Interviewer: A histidine on one strand of our target, a YugN-like family protein from Bacillales, nestles against aromatic side chains of a 93-residue minibinder.

The target is: MKFEQFGIENKEMKFGLLETIMAHHRFVREGQWDYERAMYDMKYEKQSTGEVFYLRIPVYAIQGEIEDRQAVVRMLTPLLGKHYYPHGVEYDEEFPPEIVKDCERRLTALLETLEK

The starting binder is: SGSVDLEEFMDMKIFFPYFGREAMRVLREIKRRGRKRITLEEIYEILKKRFERGGGVESAEFMIRIVRRHYGDNPELRQIVPVVEEIKRELEQ

Folding the sequences together gives this model.
């Protein structure tokens, strides 16, 4: 699932500033990374089913390399995906409405911070 | 003897975040050497090691489905399907 209407896509900033903003909004940059790509994740676990979902915000370096605070990064379209451990993530799914609504709330709050 | 654009291959990580640290190190090293393409043989070695260490046949089946569903019209990335099918066949033996 893509969240195209929240104005996140194509935002550009220094990596150091992005790290501060994303941590404030409780996104985590974990897992596999490279010098040019990063992913910010919010985990959802549906206790009744054990299903795991990620709200994910991909970014890439347009200048410099990831983890250099002076690198310039560009944000991509936020995604909601279902985790099929240990195989991968699929985005073309039906998602619980309560999770989708929470994702929208978090993205709205994030956009307000990014526009300040 | 085929190959794939390295950046397109690396962009697939949104589906496969479990690429091990070693696989990502190999991919970064290819890029640091100034290469822009990864060979199907290099892809085979990376994926074979990953599926043998975890996920097995089911992870291979998941990757085949993702590539067909999301990259079926991509003439380079669809080349990954026969590579993973070969790995899957080997794992089933």
């Amino acid at each position: 699932m893509k969240f195209e209407q929240f104005g996140i896509e194509n935002k550009e900033m220094k990596f150091g500033l992005l790290e501060t903003i994303m941590a404030h909004h409780r996104f985590v940059r974990e897992g596999q990374w490279d010098y040019e790509r990063a992913m910010y994740d919010m985990k959802y676990e549906k206790q009744s089913t054990g299903e795991v979902f990620y709200l994910r915000i991909p970014v890439y370096a347009i200048q410099g390399e990831i983890e250099d605070r002076q690198a310039v990064v560009r944000m991509l379209t936020p995604l909601l995906g279902k985790h099929y451990y240990p195989h991968g993530v699929e985005y073309d799914e039906e998602f619980p409405p309560e999770i989708v609504k929470d994702c929208e709330r978090r993205l709205t709050a994030l956009l307000e911070t990014l526009e300040k | 003897s085929g190959s794939v654009d390295l950046e397109e291959f690396m962009d697939m990580k949104i589906f496969f975040p479990y690429f091990g640290r070693e696989a990502m190190r190999v991919l970064r090293e290819i890029k640091r050497r100034g290469r822009k393409r990864i060979t199907l043989e290099e892809i085979y070695e990376i994926l074979k090691k990953r599926f043998e260490r975890g996920g097995g046949v089911e992870s291979a089946e998941f990757m085949i489905r993702i590539v067909r569903r999301h990259y079926g019209d991509n003439p380079e990335l669809r080349q990954i399907v026969p590579v993973v099918e070969e790995i899957k066949r080997e794992l089933e033996q």

How should we read the swaps?

Designer: Every structure is computed, and every binding outcome is inferred from those models, with nothing measured. Each variant is compared with the parent, the best design so far.

Interviewer: Is E to I at binder position 58 a favourable swap?

Designer: No, it is predicted to be strongly unfavourable. On helix 4, the glutamate only grazes target H87. Isoleucine packs against it, but binder Y18 and S59 each lose a hydrogen bond to that histidine, suggesting that the branched side chain disturbs its neighbours' fit.

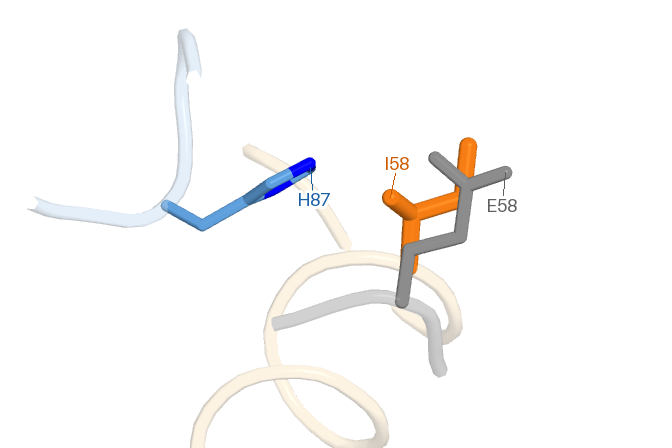
E to I at position 58, with the old side chain gray, the new one orange and target H87 blue. In every panel, a dashed line is a polar contact in that particular model; a bond that most other predictions lack is treated as absent in the text.

Interviewer: If we swap R to L at position 50, do we lose affinity?

Designer: Yes, predicted affinity falls sharply. The arginine reaches from helix 3 to hydrogen-bond with the backbone of target P86. Leucine, shorter and without a side-chain donor, finds no lasting contact, which probably explains the loss.

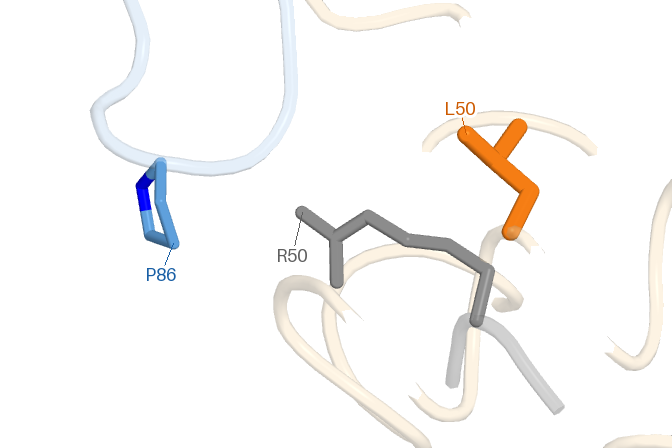
R to L at position 50, with target P86.

Interviewer: Up, down or flat: how does binding move with M to L at position 10, M to S at position 24 and R to K at position 69?

Designer: Up, in the prediction, so this becomes the parent. Position 10, on helix 1, shifts its packing from target D34 to R37. Position 24, on helix 2, leaves target D34 to pack against W33 and hydrogen-bond with its backbone. The helix 4 lysine keeps the salt bridge to target E90 and adds one to D92. Any of these could help, and none can be credited alone.

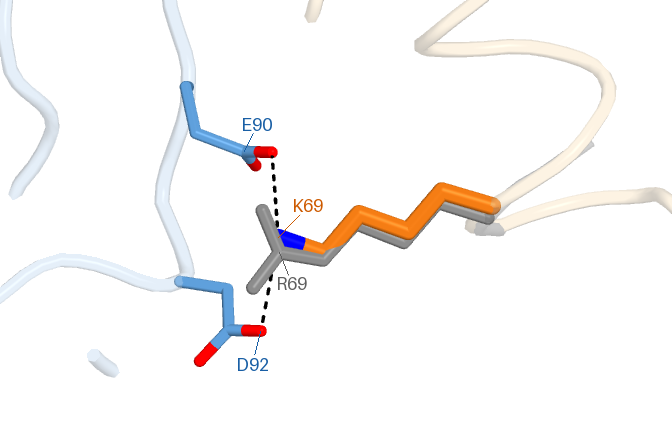
R to K at position 69, with target E90 and D92.

Interviewer: Tighter, looser or the same for I to W at position 14 with F to R at position 16?

Designer: Much looser, as modelled. The helix 1 isoleucine fits against target M39, L79 and Y91, while its backbone bonds to R56 and Y91. Tryptophan keeps only the Y91 packing and takes over the backbone pairing with target V89 from binder F15. In the loop, arginine loses phenylalanine's faint contact with target H87. The bulky ring may shift the binder's register, though either swap could be responsible.

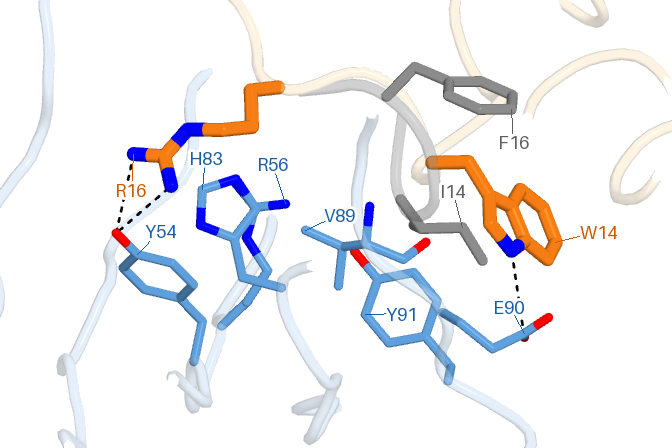
I to W at position 14 and F to R at position 16, with target R56, V89 and Y91, the old binder overlaid on the new pose.

Interviewer: Does I to P at position 14 with S to D at position 59 make a better binder than the parent?

Designer: No, a far poorer one is predicted, with no reliable placement on the target. Proline restricts the backbone where the parent bonds to target R56 and Y91, and aspartate puts a charge where the helix 4 serine bonds to target H87. Both are plausible causes.

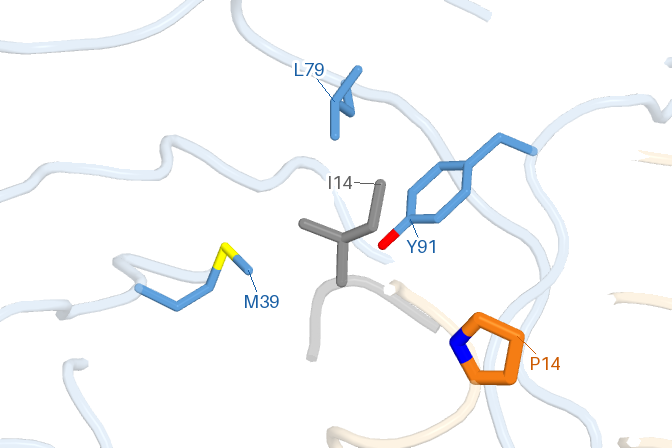
I to P at position 14, overlaid on the parent's pose, with target M39, L79 and Y91.

Interviewer: Is Y to E at position 18 favourable?

Designer: It is predicted to be neutral, so the parent stays. The helix 2 tyrosine rests on target P86 and H87, whereas glutamate only brushes Y85 and P86. That aromatic packing appears dispensable.

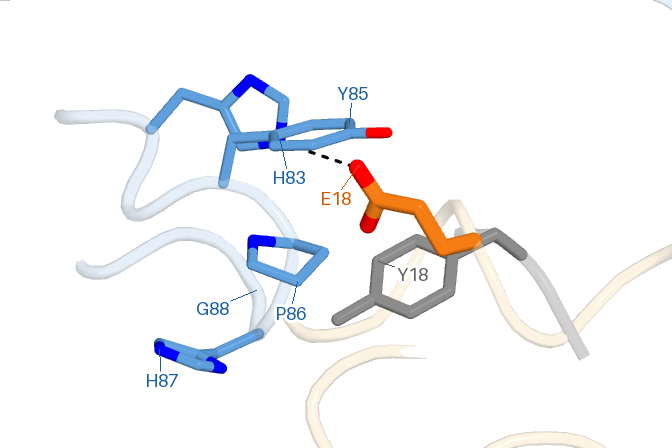
Y to E at position 18, with target Y85, P86 and H87.

Interviewer: Do we lose affinity with F to Y at position 16 and I to H at position 66?

Designer: Yes, computed affinity drops steeply. The loop residue loses its light touch on target H87. On helix 4, histidine replaces packing against target E90 with a hydrogen bond, and binder K69 loses its salt bridge there. Competition for that carboxylate is possible, but the swaps aren't separated.

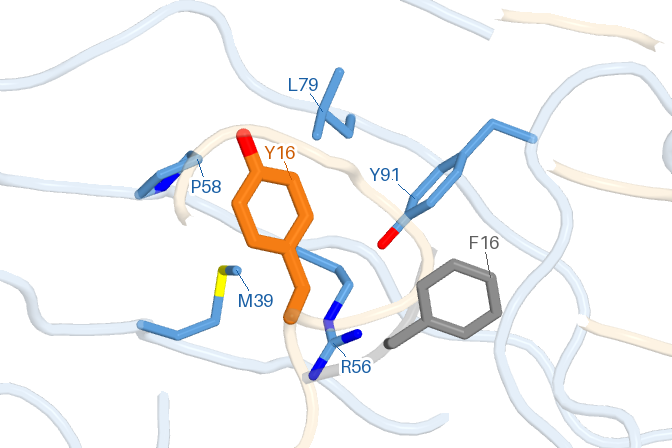
F to Y at position 16, with target M39, R56 and Y91, the old binder overlaid on the new pose.

Interviewer: Up, down or flat for G to A at position 20?

Designer: Flat, by prediction, and the parent stays. Neither residue holds a contact with the target from this helix 2 site. Binder S24 loses its hydrogen bond to the backbone of target W33, at no apparent net cost.

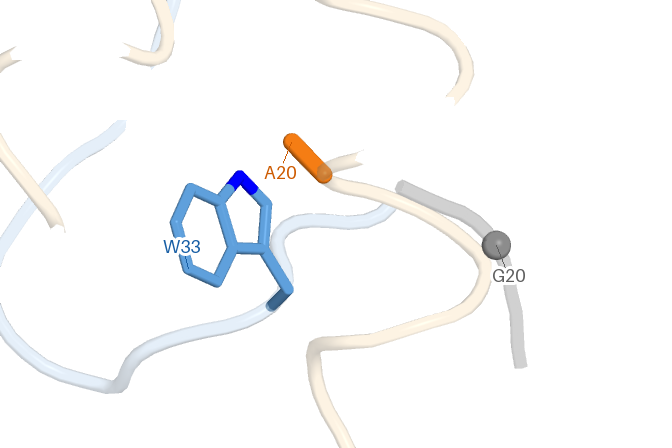
G to A at position 20, with target W33, the old binder overlaid on the new pose.

Interviewer: What is the verdict on Y to E at position 18 together with G to A at position 20?

Designer: Tighter in the model, and both carry forward. Where tyrosine lay against target P86 and H87, glutamate now hydrogen-bonds to H83 and packs against Y85 and P86. Alanine just reaches target W33, and binder R28 and R32 gain packing along that loop. Each swap is neutral alone, so the gain needs both. Perhaps alanine steadies helix 2 and helps position the glutamate.

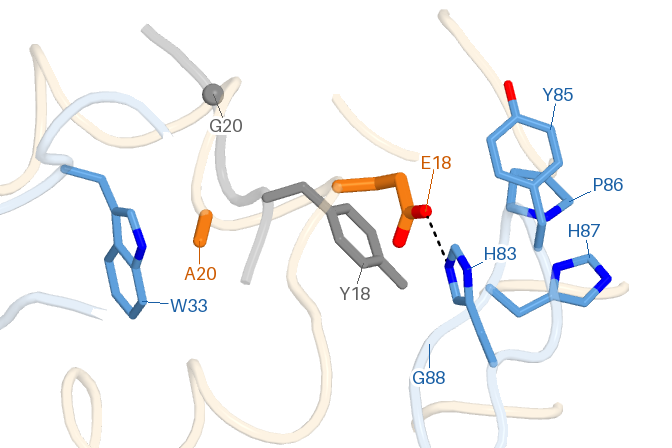
Y to E at position 18 and G to A at position 20, with target W33, H83, Y85 and P86.

Interviewer: Does K to L at position 13 give a better binder?

Designer: Yes, it is predicted to bind better, and it becomes the parent. The helix 1 lysine contacts target W33 and R37 and forms a salt bridge with D34. Leucine keeps only W33, while binder I14, F62 and I66 gain packing on target L79, V89 and E90, respectively. A nonpolar neighbour may suit the indole ring and let the wider interface settle.

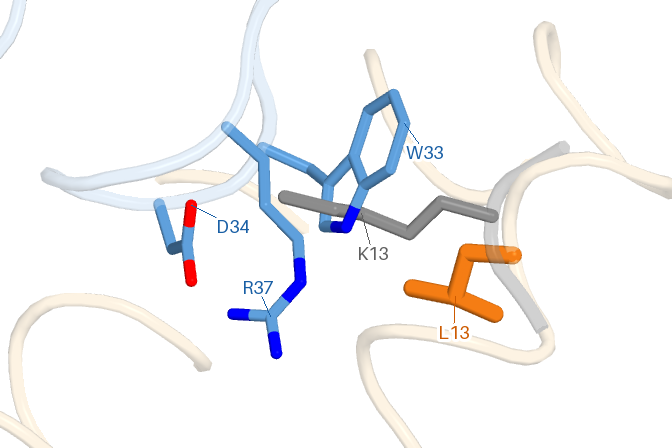
K to L at position 13, with target W33, D34 and R37.

Interviewer: Is E to D at position 58 a favourable change?

Designer: Neither favourable nor harmful, as computed, so we keep the parent. Both acids merely skim target H87. Unlike isoleucine, aspartate leaves the neighbouring hydrogen bonds intact, which may be why it is tolerated.

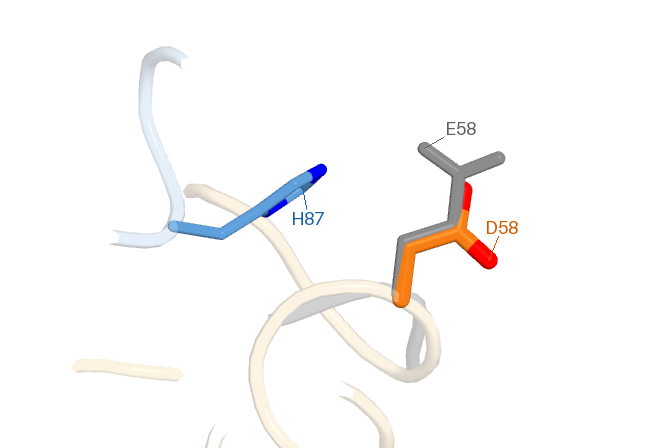
E to D at position 58, with target H87.

Interviewer: Does F to N at position 62 cost affinity?

Designer: Yes, predicted affinity falls a long way. From helix 4, phenylalanine lies across target Y84, H87, G88 and V89. Asparagine instead hydrogen-bonds to the backbone of Y85 and H87, apparently a poor substitute for that broad packing.

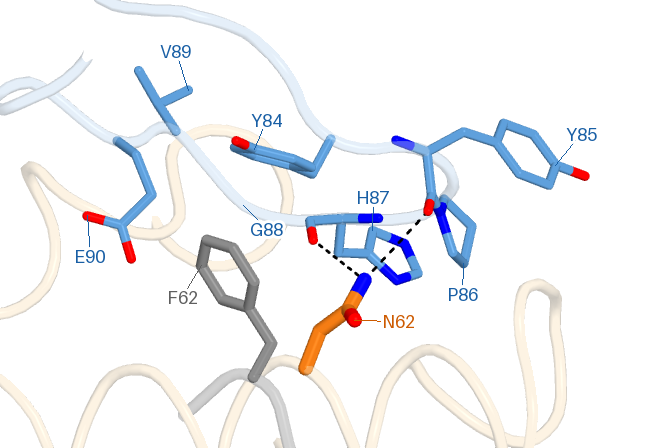
F to N at position 62, with target Y84 through E90.

Interviewer: Up, down or flat with G to K at position 55?

Designer: Flat in the model, and it isn't kept. This loop position lies at the fringe of target P86 and H87 with either residue, so the added length and charge seem to find no partner.

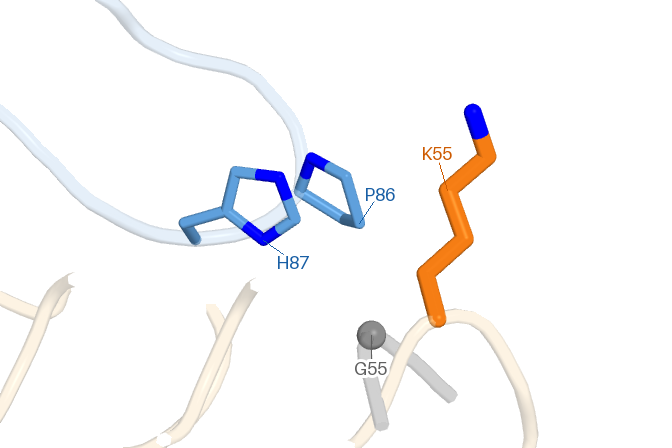
G to K at position 55, with target P86 and H87.

Interviewer: Tighter, looser or the same for P to M at position 17 with S to H at position 59?

Designer: Far looser, by prediction, and the variant has no trustworthy pose. In the parent, the helix 2 proline sits against target V89, and the serine bonds to target H87. Larger residues may crowd either site. Both variants that replace this serine fare badly, but each carries another swap.

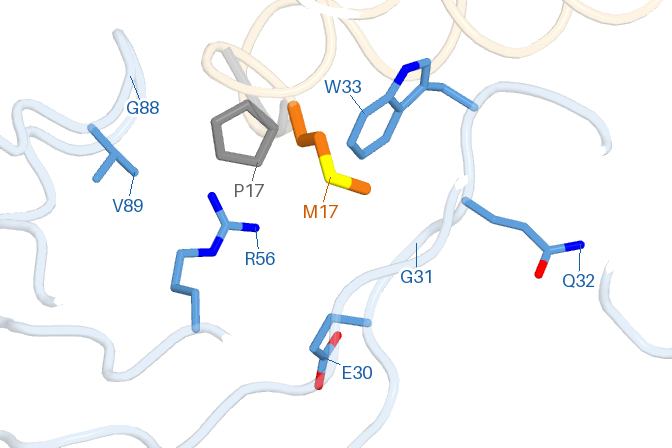
P to M at position 17, overlaid on the parent's pose, with target W33, G88 and V89.

Interviewer: Is the binder better with L to A at position 10, L to M at position 27 and K to M at position 69?

Designer: No, it is expected to be much poorer. Alanine keeps target R37 but gives up leucine's contacts with W33 and D34. Uncharged methionine at 69 loses the salt bridges to target E90 and D92. Position 27, on helix 2, packs more closely on target W33, but the combined losses seem to outweigh that.

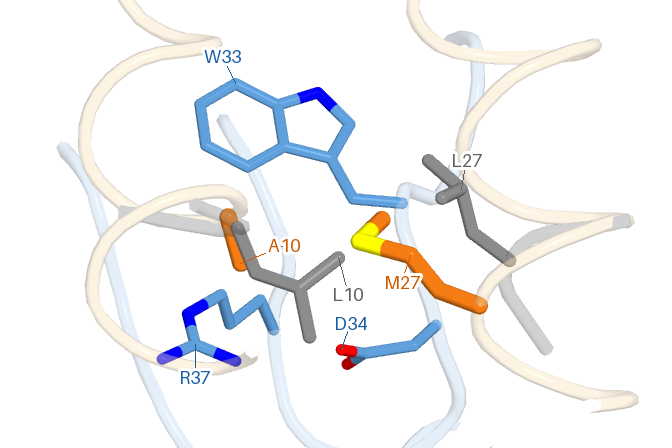
L to A at position 10 and L to M at position 27, with target W33, D34 and R37.

Interviewer: Is it favourable to combine I to L at position 14, K to H at position 31 and K to N at position 69?

Designer: No, the prediction is strongly unfavourable. Leucine keeps the backbone hydrogen bonds but packs against target P58 instead of M39, L79 and Y91. On helix 2, histidine trades salt bridges with target D34 and E36 for packing on Y35 and E36 and hydrogen bonds to E36 and E65. Asparagine loses hold of target E90 and D92. Altered shape and lost charge could both contribute.

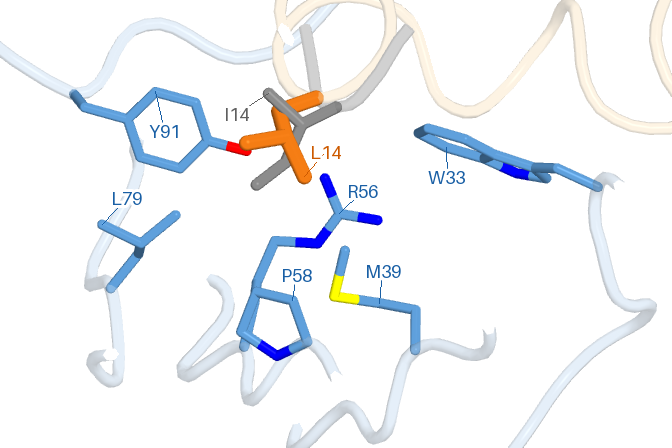
I to L at position 14, with target M39, P58, L79 and Y91.

Interviewer: If we swap R to I at position 28, do we lose affinity?

Designer: No, predicted affinity holds about level, and the parent stays. The helix 2 arginine bonds to the backbone of target Q32 and lies along Q32, D34 and Y35. Isoleucine packs against W33 and D34, while binder R32 gains a salt bridge to target E65, possibly compensating.

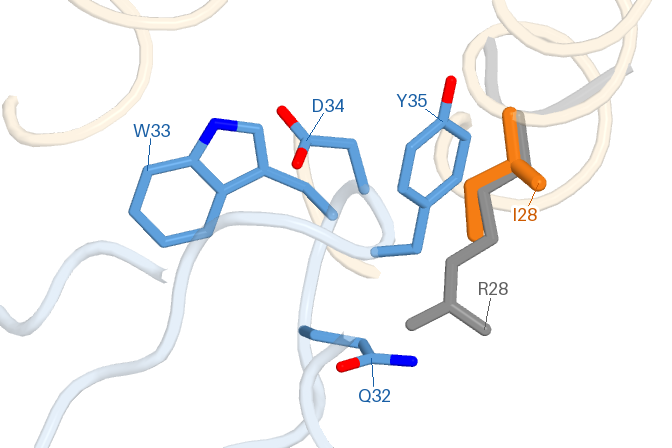
R to I at position 28, with target Q32, W33, D34 and Y35.

Interviewer: Which design comes out best overall?

Designer: The current parent, which has a confidently modelled interface and is predicted to bind far better than the start. It carries M to L at position 10, K to L at 13, Y to E at 18, G to A at 20, M to S at 24 and R to K at 69.

Its sequence is: SGSVDLEEFLDMLIFFPEFAREASRVLREIKRRGRKRITLEEIYEILKKRFERGGGVESAEFMIRIVRKHYGDNPELRQIVPVVEEIKRELEQ

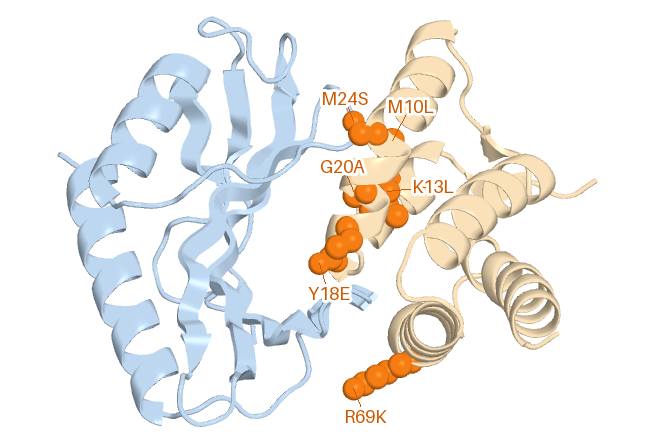
The final complex, target pale blue and binder pale orange, with side chains that differ from the start as orange spheres.

Interviewer: What does this target want from a binder?

Designer: The predictions favour closely fitted nonpolar packing: binder I14 against target M39, L79 and Y91, binder P17 against target V89, and an aromatic ring at binder 62 across target Y84 and H87 to V89. Around target W33, they favour leucines at binder 10 and 13 and small residues at 20 and 24.

They also favour keeping the polar links: binder F15's backbone to target V89, binder R50 to target P86, and binder S59 to target H87. Glutamate at binder 18 reaches target H83 when paired with alanine at 20. Charges are complementary, with binder E7 and D11 meeting target R37, binder K31 meeting target D34 and E36, and binder K69 meeting target E90 and D92.

Binder positions 28 and 55 tolerate the swaps tried. The clearest things to avoid are leucine at 50, isoleucine at 58 and asparagine at 62. Reshaping 14, replacing the serine at 59 or removing the charge at 69 also looks risky in the predictions, though that evidence comes only from combined swaps.